Student: The target is elongation factor Tu from Luteimonas, possibly a single domain of it: MRADIRACVHLRAQSEGGRRSAVFNHYRPNVRFLGTDGEAVATALCALRFDAEGPVEPGSTVAAHLKCEAPVALEDGSAFVLVEGGRDVGGGVVVLPPA

The starting nanobody is: QVQLQESGGGLEQAGDSLRLSCAASGLISSILIAGWFRQAPGKEREFVAYILVSEGRAYYTNSVKGRFTISRDNAKNTVYLQMNSLKPEDTAVYYCARARNFYGPRTSSLYDYWGQGTQVTVSS

Tutor: All the structures and outcomes we discuss are computed, and none is measured.

Student: Numbering each chain sequentially, what does R57->L in the binder's CDR2 do?

Tutor: It is expected to hurt. R57 forms a salt bridge with target D76, lies against V95 and hydrogen-bonds to the L96 backbone. Leucine can make neither polar interaction, which may be the cost, though the variant cannot be placed reliably. The starting design remains our template, the best so far.

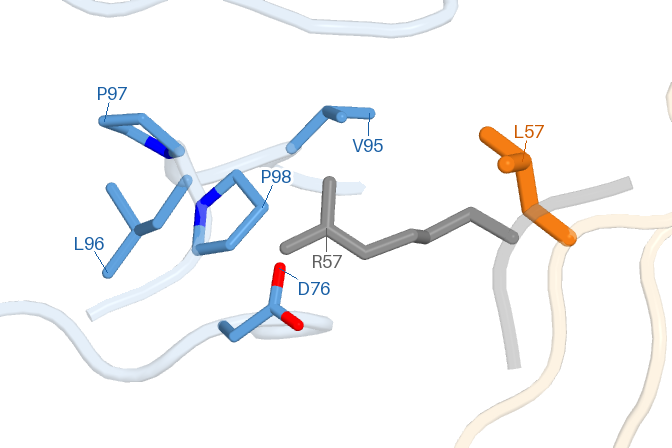
R57->L near target D76, V95 and L96, with the old side chain gray, the new one orange and target residues blue. In every panel, a dashed line is a polar contact in that particular model; a bond that most other predictions lack is treated as absent in the text.

Student: What about R57->Y?

Tutor: No real change is expected, so the template stays. Tyrosine hydrogen-bonds to target D76 and rests on V93 and V95. Elsewhere, binder Y59 loses its hydrogen bond to D76 and R100 its salt bridge to target E16, while binder R106 gains one to E75, and L52 and E55 pick up contacts. The gains and losses may cancel.

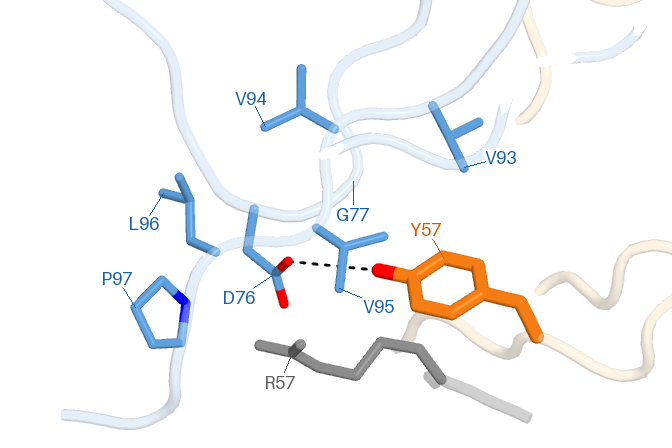
R57->Y beside target D76, V93 and V95.

Student: And F102->T, in CDR3?

Tutor: That is expected to give a weaker binder, and we keep F102. Its ring spreads over target C8, V9, H10 and the G91, G92, V93 stretch, where the glycines leave room for a flat side chain. The variant's position is uncertain, but threonine is probably too small to cover this surface.

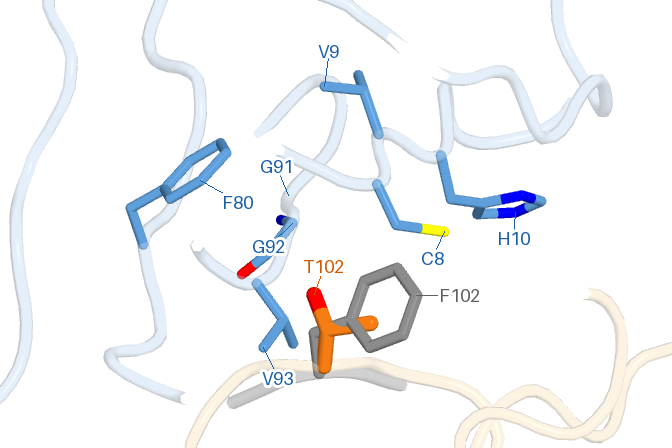
F102->T with target C8, V9, H10, G91, G92 and V93.

Student: How does R106->I fare in the same loop?

Tutor: The substitution is expected to hurt and is dropped. R106 leans on target T36. Isoleucine is shorter, branched and uncharged, but with no dependable structure for the variant, that modest contact does not explain the loss.

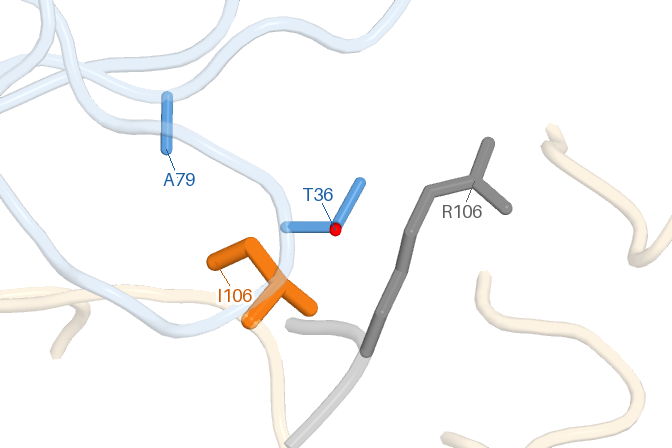
R106->I near target T36 and A79, with the variant overlaid on the template's pose.

Student: Suppose a step combines S54->Q and E55->D in CDR2.

Tutor: Together they are expected to hurt, so neither is kept. S54 only grazes target C8 and T61, while E55 touches C8 and forms a salt bridge with R6. Aspartate might fall short of R6, or glutamine might crowd the loop. The variant has no clear placement, and we cannot separate the two.

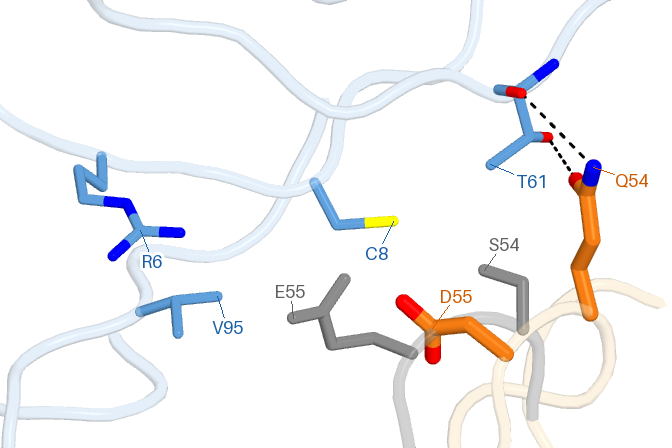
S54->Q and E55->D near target R6, C8 and T61.

Student: What about Y59->A in CDR2 with P105->G in CDR3?

Tutor: A weaker binder is expected, leaving the template unchanged. Y59 hydrogen-bonds to target D76 and the V94 backbone and lies along G77 and V93, while P105 sits against target A79. The new arrangement is unresolved. Losing the ring and its hydroxyl could be responsible, as could a looser CDR3 with glycine replacing proline.

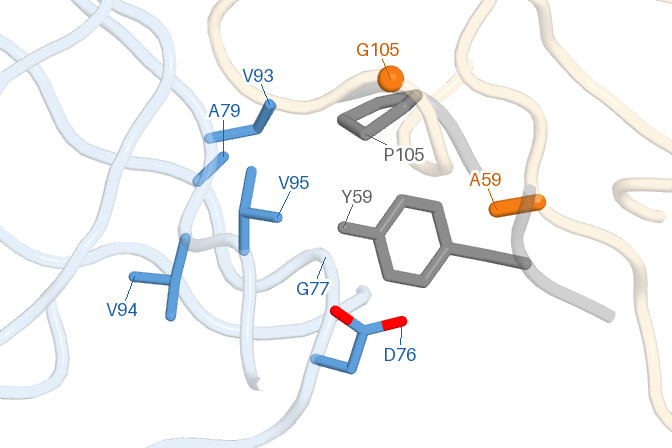
Y59->A and P105->G with target D76, G77, A79, V93 and V94.

Student: Back in CDR3, what does F102->P do?

Tutor: It is expected to hurt, again without a trustworthy pose, and F102 stays. Proline is compact and constrains the backbone. Like threonine, it lacks the broad face that phenylalanine presents to target C8, G92 and V93, which suggests that coverage matters here.

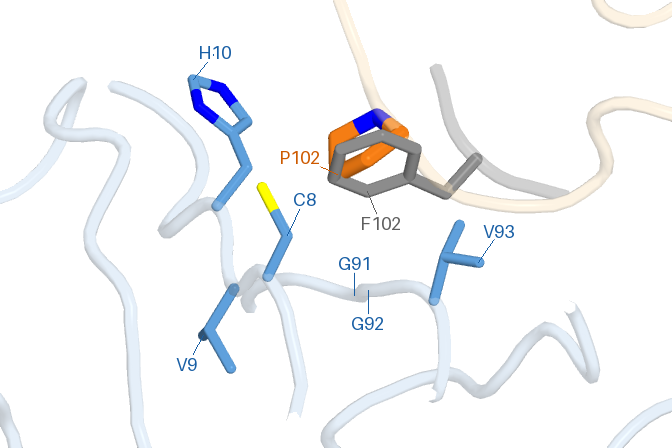
F102->P beside target C8, H10, G92 and V93.

Student: And next door, Y103->L?

Tutor: This is expected to make little difference, so the template holds. Y103 touches target V81 and both contacts and hydrogen-bonds to D88. Leucine merely brushes L34, A79, V81 and D88. The contacts don't show why so little is lost, but the tyrosine's hydrogen bond appears dispensable.

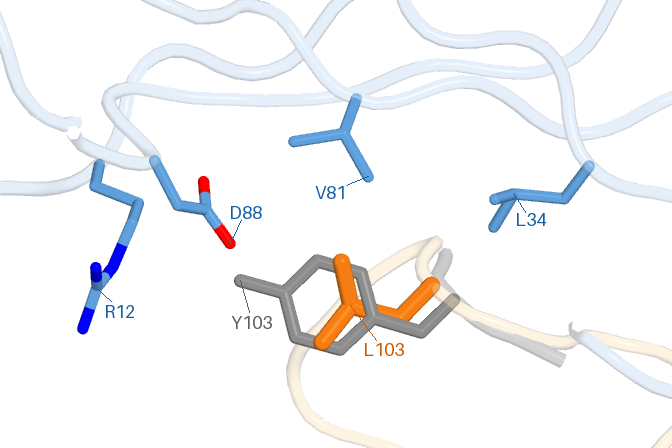
Y103->L among target L34, V81 and D88.

Student: What happens with R57->K?

Tutor: Binding is expected to stay about the same, and we retain arginine. Lysine preserves the salt bridge to target D76, the contact with V95 and the hydrogen bond to the L96 backbone. Arginine, lysine and tyrosine can all donate a hydrogen bond to D76, whereas leucine cannot, so that may be what this position needs.

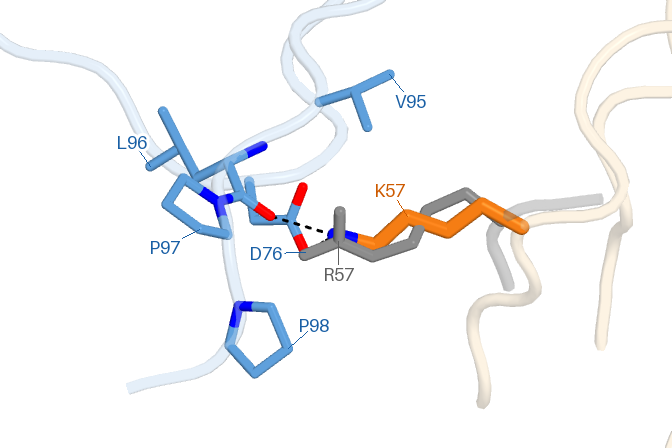
R57->K with target D76, V95 and L96.

Student: How about Y50->N in CDR2 together with F102->T?

Tutor: This pair is expected to hurt badly and is set aside. Y50 hydrogen-bonds to the backbone of target G77, and F102 covers the patch around G92. Both rings give way to small polar groups, and no reliable pose emerges. F102->T alone costs less, so asparagine at 50 probably adds to the damage.

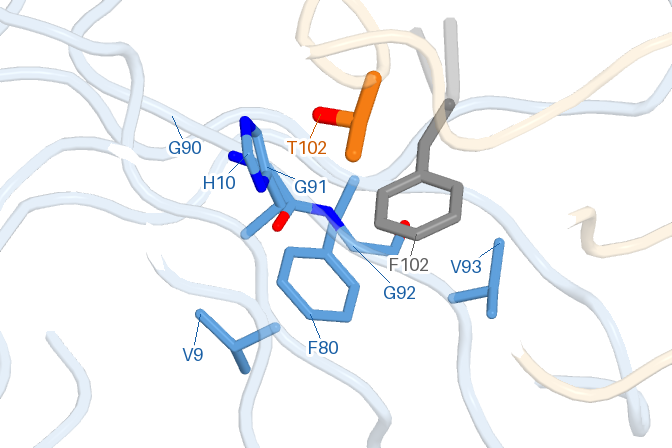
The F102->T substitution of this pair, near target V9, H10, G92 and V93.

Student: What of L52->M in CDR2 with Y103->V?

Tutor: The variant is expected to be a weaker binder, so we keep the template. L52 rests on target V93, and Y103 reaches V81 and D88. Methionine is more flexible than leucine and valine is much shorter than tyrosine. Either could loosen the fit, but the new contacts are too uncertain to say.

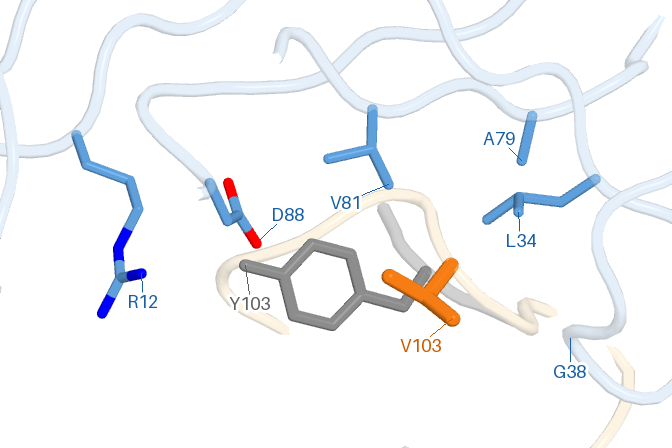
The Y103->V substitution of this pair, near target L34, V81 and D88.

Student: And L52->I with Y103->R?

Tutor: These are expected to help, and the variant becomes the template. I52 keeps the hydrophobic contact with target V93. R103 lies along target L34 and V81 and forms a salt bridge with D88, though it also comes near the like charge of target R32. A long side chain with a positive tip plausibly suits this hydrophobic patch bordered by an acid, but neither substitution is tested alone, so the credit belongs to the pair.

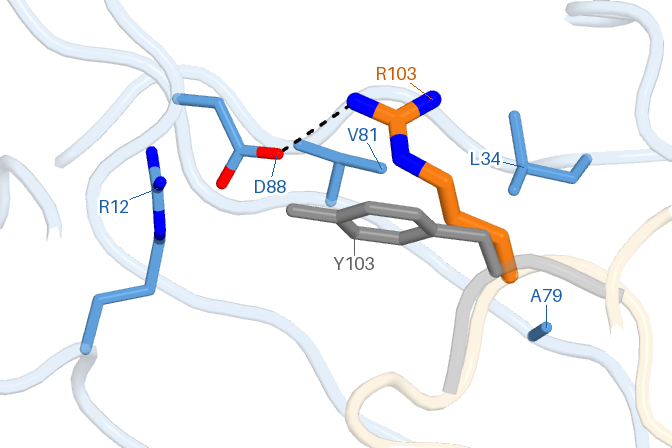
The Y103->R substitution of this pair, with target L34, V81 and D88.

Student: On that template, what does S109->G in CDR3 do?

Tutor: Its expected effect is neutral, and it is not carried forward. Neither serine nor glycine makes a lasting contact with the target, which may be why the change is tolerated.

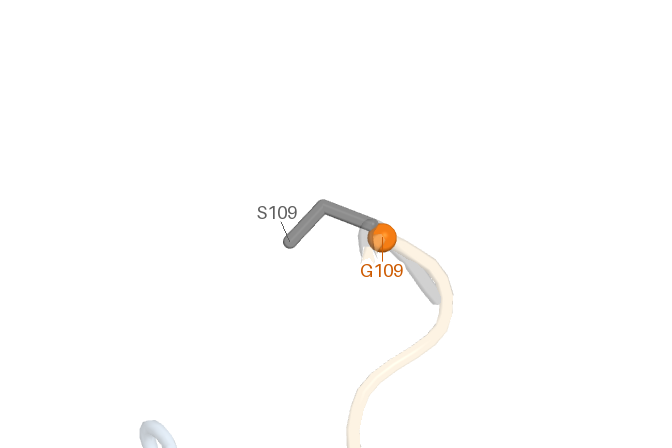
S109->G, with no target residue near enough to be drawn.

Student: What about R103->V?

Tutor: It is expected to hurt, so R103 stays. Valine still touches target L34 but loses V81 and the salt bridge to D88. Escaping the nearby charge of target R32 apparently does not compensate. Since leucine can stand in for tyrosine without bonding to D88, valine's shortness may matter as well as its lack of charge.

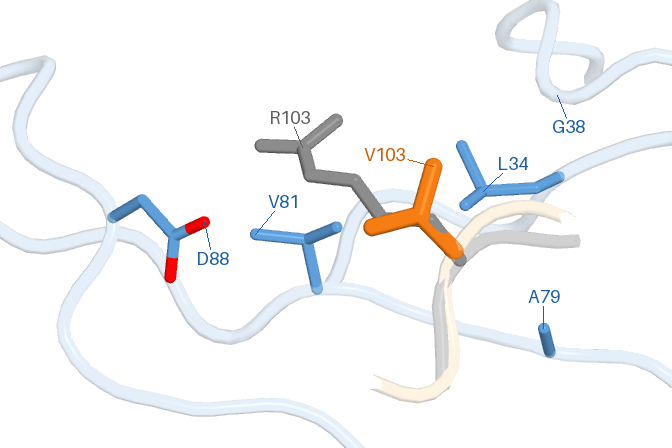
R103->V beside target L34, V81 and D88.

Student: How does R57->L behave on this template?

Tutor: A weaker binder is expected here too, and arginine remains. Leucine keeps the contact with target V95 but gives up the bonds to D76 and L96. Binder E55 also loses its salt bridge to R6, Y59 its hydrogen bond to D76, and R103 its contact with V81, although P105 gains one with A79. Hydrophobic contact alone seems insufficient at 57.

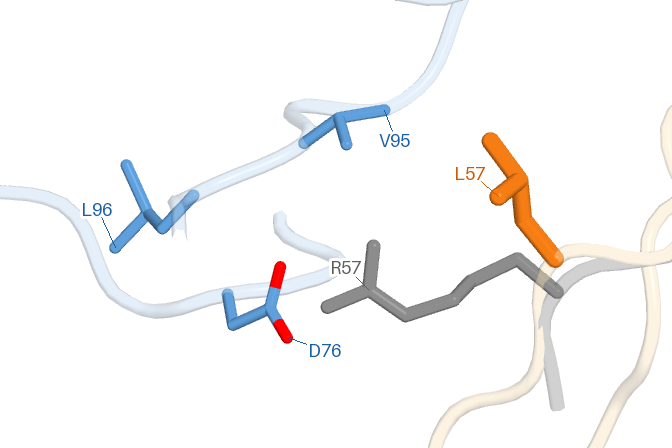
R57->L near target D76, V95 and L96.

Student: And T107->V in CDR3?

Tutor: This is expected to be a much stronger binder, and it becomes the template. Threonine hydrogen-bonds to the backbone of target T36. Valine, with a similar shape but a methyl in place of the hydroxyl, sits against target D37 instead, and binder P105 gains contact with A79. Perhaps the loop settles better without that hydrogen bond, though the contacts hardly explain so large a gain.

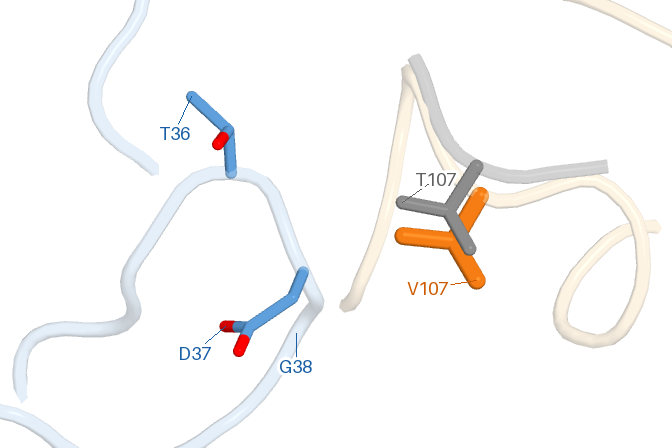
T107->V with target T36, D37 and G38.

Student: What does Y50->W do?

Tutor: It is expected to help, and we carry it forward. Tyrosine's hydrogen bond to the backbone of target G77 is replaced by tryptophan's contact with V93. Binder F102 loses touch with target H10, and P105 with A79. The larger ring may cover the hydrophobic surface well enough to offset this, in keeping with the apparent cost of small, polar asparagine here.

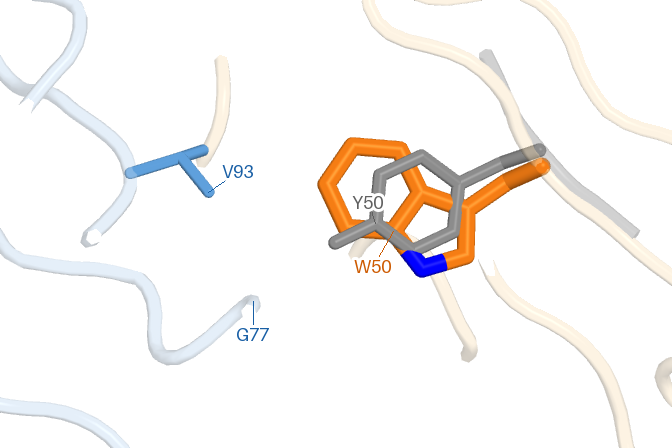
Y50->W beside target G77 and V93.

Student: Which design is best overall?

Tutor: The one carrying Y50->W, L52->I, Y103->R and T107->V. It is expected to be a much stronger binder than the start, and its interface is predicted with confidence: QVQLQESGGGLEQAGDSLRLSCAASGLISSILIAGWFRQAPGKEREFVAWIIVSEGRAYYTNSVKGRFTISRDNAKNTVYLQMNSLKPEDTAVYYCARARNFRGPRVSSLYDYWGQGTQVTVSS

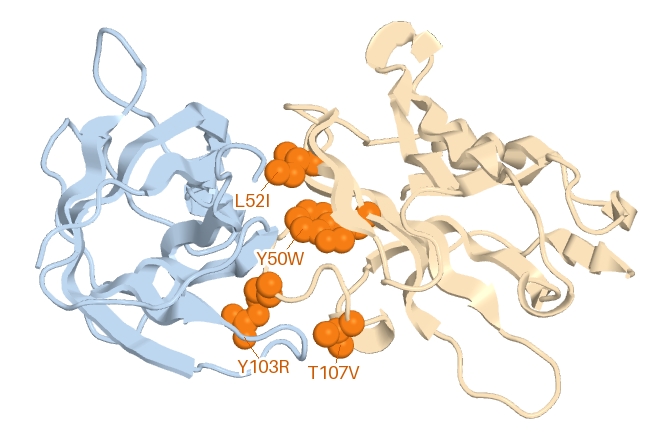
The final complex, with the target pale blue, the binder pale orange and side chains that differ from the start as orange spheres.

Student: So what does this target want from a binder?

Tutor: The predictions favor hydrophobic cover over the target's strands, with polar partners for the surrounding acids. Binder W50, I52 and F102 gather around target V93, with F102 extending over C8 and G92, so large aromatic rings are preferred at 50 and 102.

At binder position 57 they favor a long hydrogen-bond donor for target D76, whether arginine, lysine or tyrosine. At 103, the best design uses arginine to span target L34 and V81 and pair with D88. At 107, valine against target D37 is strongly favored over threonine.

Binder Y59 at target D76, E55 at C8 and R106 at T36 are worth keeping, though Y59 and E55 are changed only in pairs. Binder L32 at target H10 and R100 at E16 also belong to the interface but go untested. The predictions argue against threonine or proline at 102, leucine at 57, valine at 103, isoleucine at 106 and probably asparagine at 50.